Shaping a minibinder for a Bacillus spore germination protein

A phenylalanine stands out on one strand of this Bacillus spore germination protein, offering its backbone for hydrogen bonds and its ring for hydrophobic packing. A 67-residue minibinder and its variants were ranked against the site around it. All structures were computed, and the effect of each swap was inferred from those predictions rather than measured.

Target sequence: MLEDGRAKIDGIALFKKGKYINHINLEQSYLLRLLDSPIKHGSYETKVEDDNKEGRIFLRSLDSKSKYKIKNEKNPVINIKLSLKIQVKKVPKWIDLSKKADVQKTEKLLEAHFNKQIEQLISIFQEYEVDPIGLGERLKAKSKNWNYQHYLSFYPQMNISVDTNVDIIQTGLDE

Starting binder: FLGPPMIFPLTLGRKKFNLYVRGDYENIFVLLEEAADSDPDAEVDEEELIERIEEVVKRYREIKAAQ

The two are predicted to dock like this:
């Protein structure tokens, strides 16, 4: 992680009680912002794999919406439903977005990618015991008997899952 | 819902950033955006950058505590 004894910061730096803990990179920062508000964001590039084929997809979010489904207020289980409308700018040569089947396949690849990456990101937050998503505030707002110390004891192991729906609206291949 | 961030400029030599700061008193996160008039080829000492961002975070926490 560190090179020549320097920490690298690109994206979002995380602070707890005013002290630097670590940072998340630009890709992870984009993922966090998708959960934060329904606004347009910059370009996102990531690797995708299908069997023995791999390549990179470039996309831009046109719209994002998140919904938080909370079960069992005392020992919460949280499901985050993320709905993305995206513009695809570039795909690997083994994807042909003029074909409906390839569009649907790409949507499924991206859905699985976002589920995995966002869940991994949330696990990082739980390991560091930081809450950039603001889950505590969301739970407090829905609780009649809010107990912050109970939340703090539970948060690192809280069951949080992500279900992403991706809708490819435009291809940026022809601008 | 966290609301809009507060924006703080930060300059380190020829490298310039806009820091987008938000969170609550205990948990704060800072998005680093290189400013348009920043020298893209300038290098920055990461340890010094962290120290300067912590000063901004301290200022942010003071502002939040006064509200």

That phenylalanine is target F15. In the starting model, the binder's third strand and the loop before it paired with the backbone of target G11, A13, F15 and K17, while a binder helix covered target I9, F15 and Y20. Each round was built on the reference, meaning the best design so far, and compared with it.

Round 1. The sequence containing N27L/E46V/E54Q was predicted to bind far more loosely and was discarded. Binder N27 had rested on target V130, E46 on target A7 and I9, and E54 had formed a salt bridge with target K19. The variant could not be placed reliably, leaving the cause open.

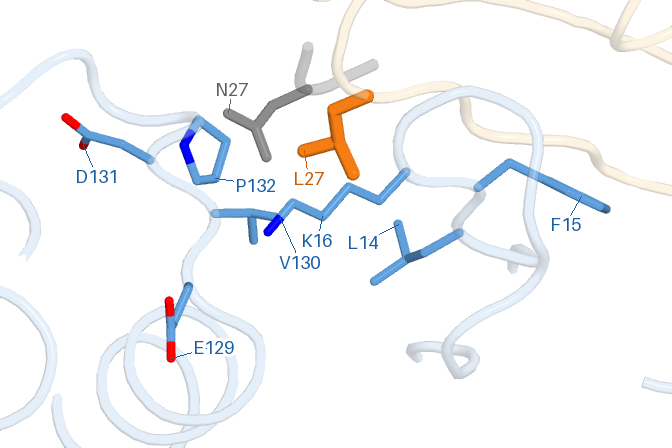
Binder swap N27L near target K16, V130 and D131, with the old side chain gray, the new one orange and target residues blue. These views use one predicted model apiece and draw its polar contacts as dashes; the text counts only contacts that most of the models share.

Round 2. Given E26V/L32Y/E54Y, predicted binding dropped sharply. Binder loop residue E26 had lain against target K17, strand residue L32 against target I9, and helix residue E54 against target F15 and Y20. The bulky tyrosines may have fitted poorly, but no dependable model emerged to show it.

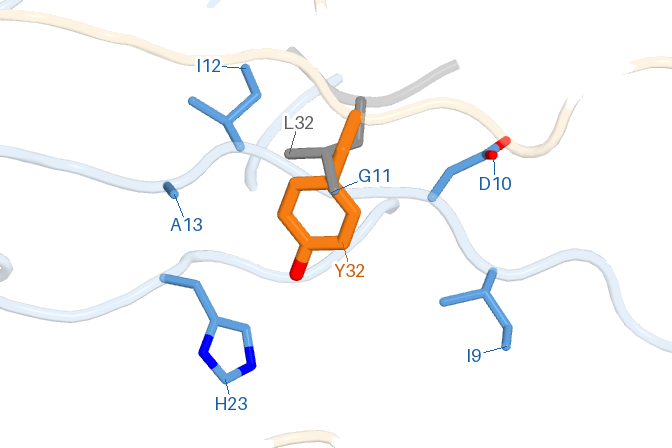
Binder swap L32Y beside target I9, G11 and I12.

Round 3. L32R came out probably indistinguishable from the reference in modelled binding and was not kept. Arginine still leaned on target I9, though the backbone hydrogen bond to target G11 disappeared. Its long hydrocarbon stem may have stood in for leucine.

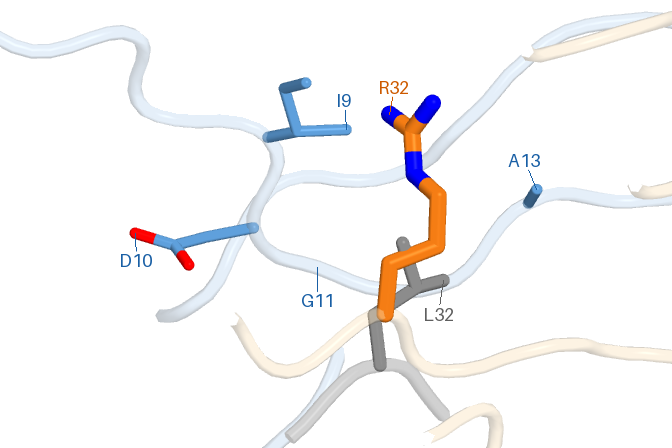
Binder swap L32R beside target I9, D10 and G11.

Round 4. The sequence containing N27Y/L31R/I50L was expected to bind much more loosely. The original side chains had met target V130, I12, and I9 with Y20, respectively. Charge and shape changed together across strand and helix, and without a trustworthy pose no single swap could be blamed.

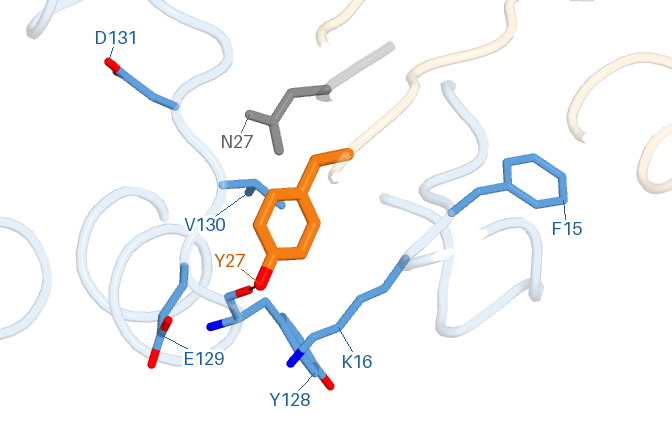
Binder swap N27Y near target K16, E129 and V130.

Round 5. With E26Y, computed binding fell. Binder E26 had touched target K17 and hydrogen-bonded to its backbone. The variant's placement was uncertain, but an acid may suit this lysine-bearing stretch better than an aromatic ring.

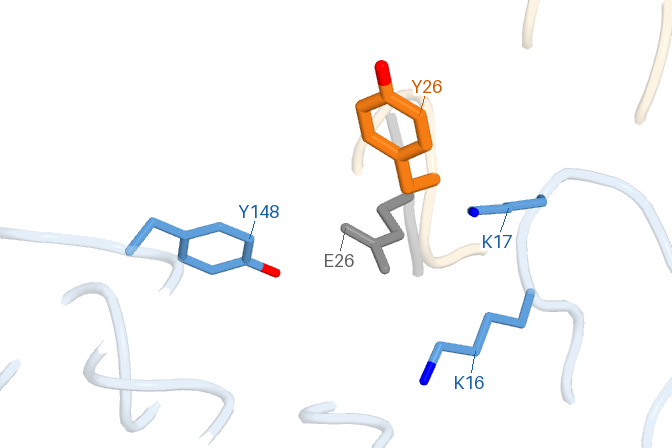
Binder swap E26Y near target K16, K17 and Y148.

Round 6. V30K/E46Q was probably far looser than the reference, by prediction, and yielded no reliable complex. Binder V30 had paired with target A13 and nestled against F15, so lysine plausibly put a charge into a greasy spot. Neutralizing binder E46, beside target A7 and I9, may also have mattered.

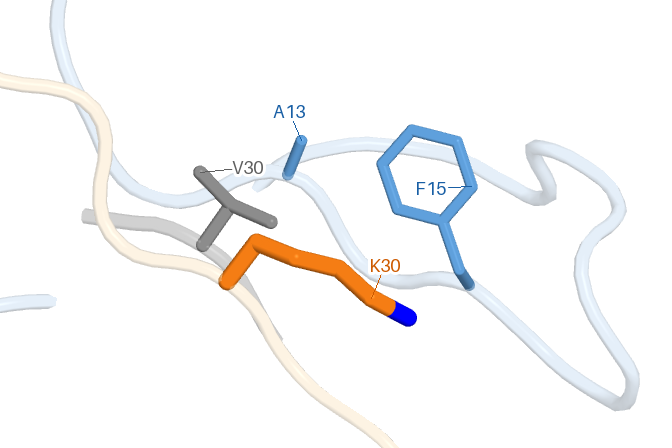
Binder swap V30K beside target A13 and F15.

Round 7. The sequence containing E26I/E46N/I50V was predicted to hold the target far more weakly. The swaps altered the loop against target K17 and shortened helix side chains that had covered target I9. Thinner packing is one possible reason, although the model settled on no convincing arrangement.

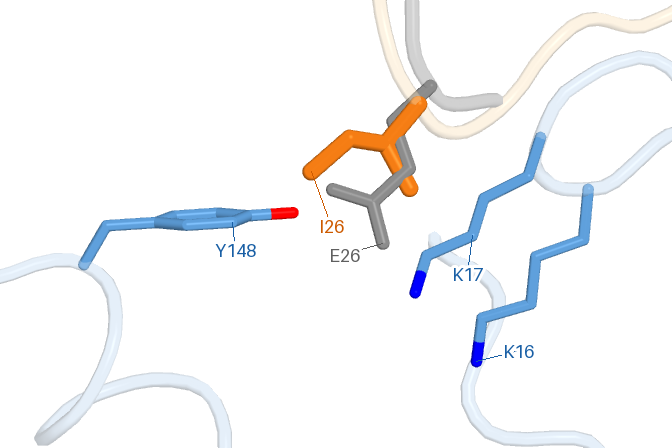
Binder swap E26I near target K16, K17 and Y148.

Round 8. Given I28L/V30H, modelled binding dropped, so the start remained the reference. These strand positions had paired with the backbone of target F15 and A13. Both lost beta-branched side chains, which generally favor strands, but the pose was too uncertain to confirm that explanation.

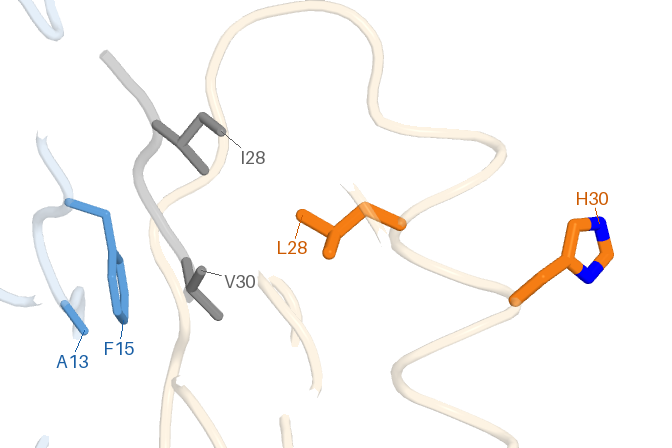
Binder swaps I28L/V30H laid onto the earlier design's pose, beside target A13 and F15.

Round 9. F1N/L2Y/R61K was computed to be probably looser than the reference. Binder F1 had only grazed target R138, and binder L2 target D36, P132 and G134, while R61 on the helix had lain against target K17 and G18. With no reliable new pose, the contacts did not explain the decline.

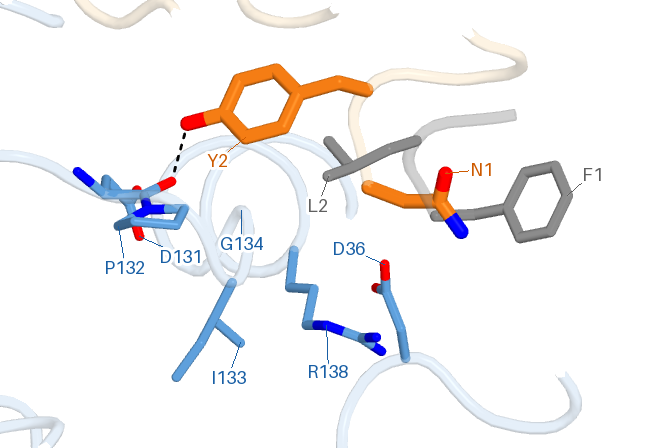
Binder swaps F1N/L2Y near target D36, P132, G134 and R138.

Round 10. The sequence containing E54T was predicted to bind more tightly and became the reference. Threonine kept the helix's contact with target F15 but gave up those with Y20 and the salt bridge to K19. Elsewhere, binder D24 no longer sat close to the like-charged target E137. That relief may have helped, since the local losses hardly explain a gain.

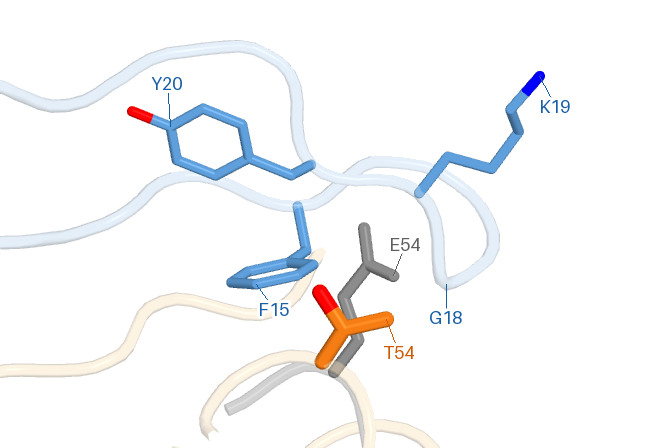
Binder swap E54T beside target F15, K19 and Y20.

Round 11. With L49A/I50L, expected binding dropped. Binder residue 49 was only in light contact either way, but leucine at 50 kept target Y20 while losing I9, and binder E46 slipped off I9 too. Poorer cover of that hydrophobic side chain was a plausible cost.

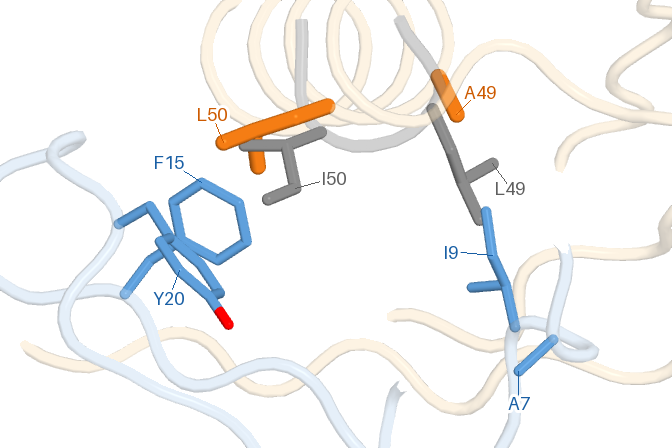
Binder swaps L49A/I50L near target A7, I9, F15 and Y20.

Round 12. N27D/I28T was probably far tighter in predicted binding, and both swaps were carried forward. Binder N27 had only brushed the reference's target surface, whereas D27 formed a salt bridge with target K16, pressed on V130 and hydrogen-bonded to the backbone of D131. Binder T28 preserved the pairing with target F15, and binder Y25 gained contacts with target W146 and Y148. The aspartate's chemistry looked well matched, though neither swap was tested alone.

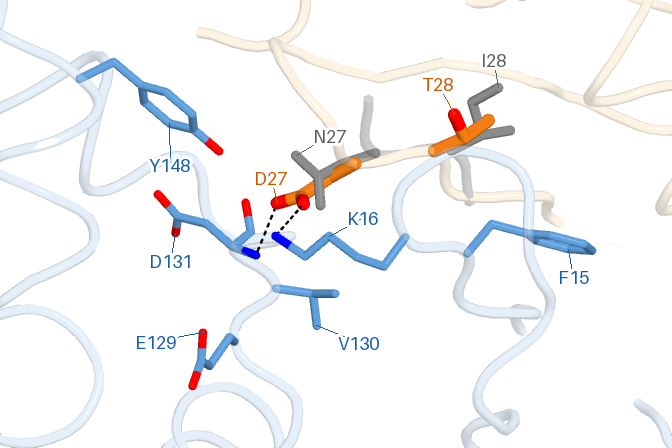
Binder swaps N27D/I28T near target F15, K16, V130 and D131.

Round 13. The sequence containing F1K/F29L bound far more loosely in the prediction. Binder F1 had been lying on target D36, G134 and E137; lysine made a salt bridge with D36 but approached the positive R138. On the strand, L29 retained target L14 and P132 and gained I12, but lost the ring's reach to V130 and D131. Binder Y25 also let go of target W146 and Y148, so the damage may have been spread out.

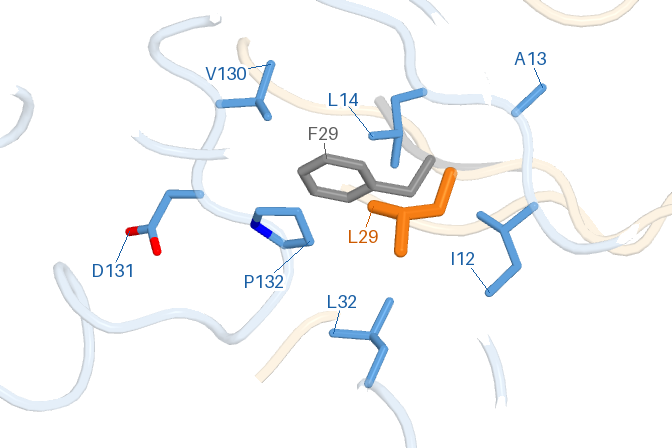
Binder swap F29L among target I12, L14, V130 and P132.

Round 14. Given D24S/L31E/I53L, predicted binding rose, making this the reference. On the binder's second strand, S24 replaced a like-charge encounter with target E137, present again since round 12, with a hydrogen bond. Binder E31 kept target I12 and added a salt bridge to R33, while L53 stayed on target F15 as isoleucine had. Better charge matching was a likely contributor.

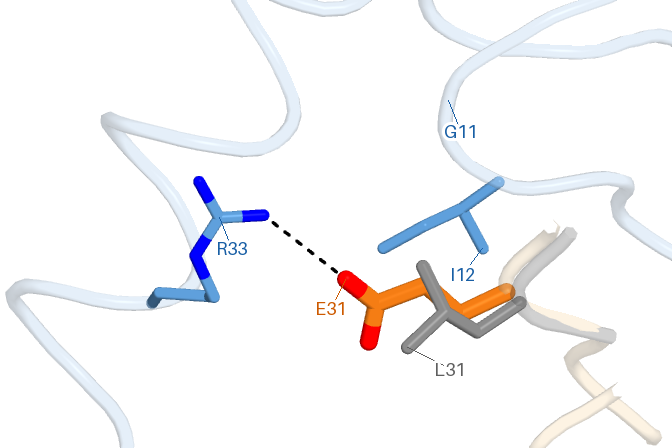
Binder swap L31E beside target G11, I12 and R33.

Round 15. Y25K/E26V was modelled as probably looser than the reference. Binder Y25 had hydrogen-bonded to target W146 and lain against both W146 and Y148, whereas lysine found no lasting partner. Binder S24 also lost its bond to target E137. Valine preserved the contacts with target K17, which points tentatively to the missing tyrosine.

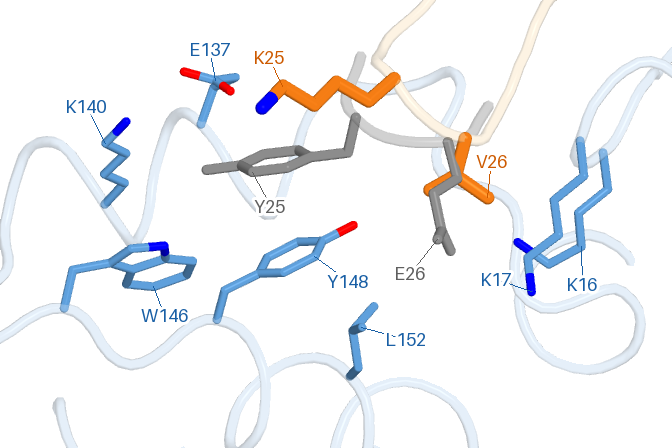
Binder swaps Y25K/E26V near target K17, E137, W146 and Y148.

Round 16. The sequence containing E31Q bound with about the same predicted tightness and was not adopted. Glutamine stayed on target I12 without the salt bridge to R33. That suggests the bridge was not the main source of the gain in round 14.

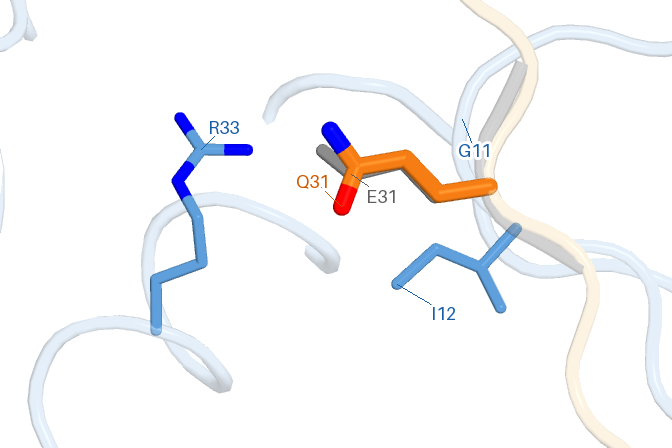
Binder swap E31Q beside target G11, I12 and R33.

Round 17. With F29L/E43A/T54N, computed binding dropped. Binder L29 again traded target V130 and D131 for I12, and N54 exchanged packing on target F15 for a hydrogen bond to the Y20 backbone. Binder loop position 43 had no consistent contact before or after. Both F29L variants fared worse, hinting that the ring matters, although each carried other swaps.

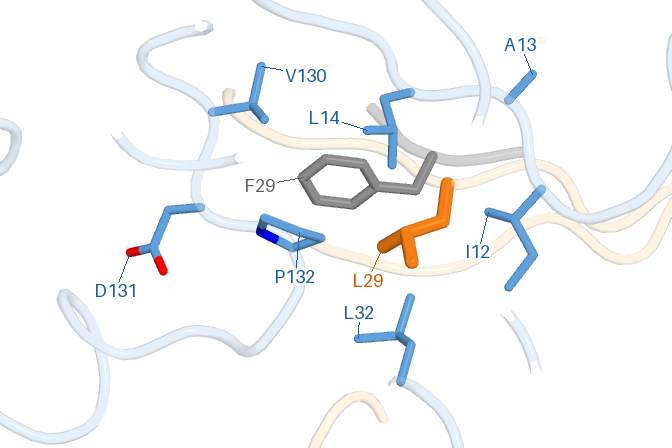
Binder swap F29L among target I12, L14, D131 and P132.

Round 18. F1R was probably indistinguishable from the reference in predicted binding and was left out. Phenylalanine had rested on target E137 and R138, with its backbone bonded to D36. Arginine instead bonded backbone to backbone with target G134 and brought like charge near R138, changes that may have roughly balanced.

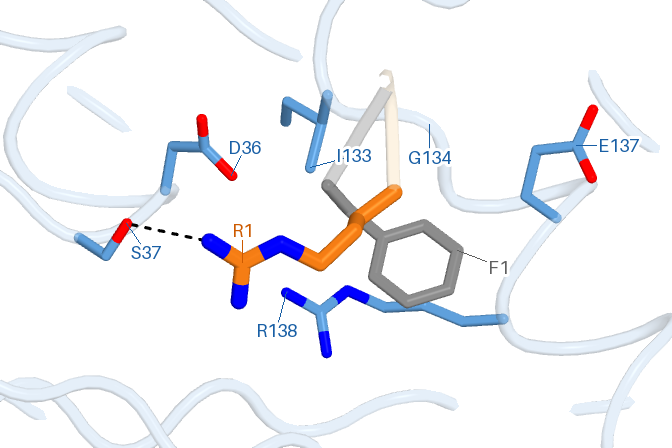
Binder swap F1R near target D36, G134, E137 and R138.

The best design overall came from round 14. It carried D24S/N27D/I28T/L31E/I53L/E54T and was predicted to bind far more tightly than the start.

Final binder: FLGPPMIFPLTLGRKKFNLYVRGSYEDTFVELEEAADSDPDAEVDEEELIERLTEVVKRYREIKAAQ

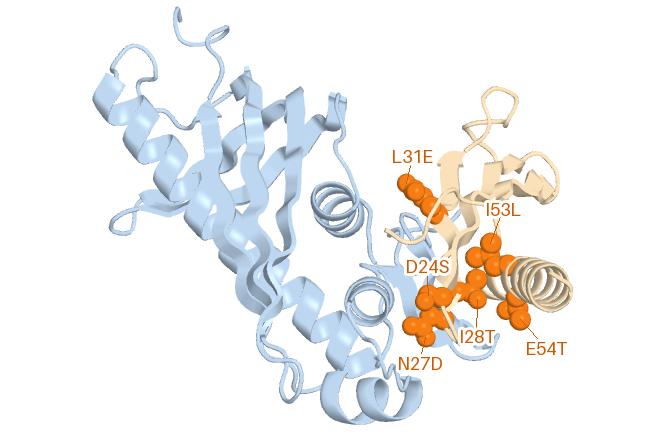
The whole final complex, with the target pale blue, the binder pale orange and side chains that differ from the start as orange spheres.

The predictions favor a binder whose residues 26 to 32 pair with the target backbone from G11 to K17. Along that stretch, they prefer aspartate at 27, facing target K16, together with threonine at 28, and apparently phenylalanine at 29 and a small hydrophobic residue at 30. Just before it, the best design has a neutral hydrogen-bonding residue at 24 beside target E137, tyrosine at 25 against target W146 and Y148, and glutamate at 26. On the helix, the favored arrangement puts isoleucine at 50 over target I9 and Y20, with leucine at 53, threonine at 54 and valine at 57 around target F15.

Binder positions 1 and 32 tolerated arginine, and 31 tolerated glutamine. The changes to avoid, judged mostly from combined swaps, are lysine or histidine at 30, loss of the rings at 25 or 29, hydrophobic replacements at 26, and helix swaps that uncover target I9.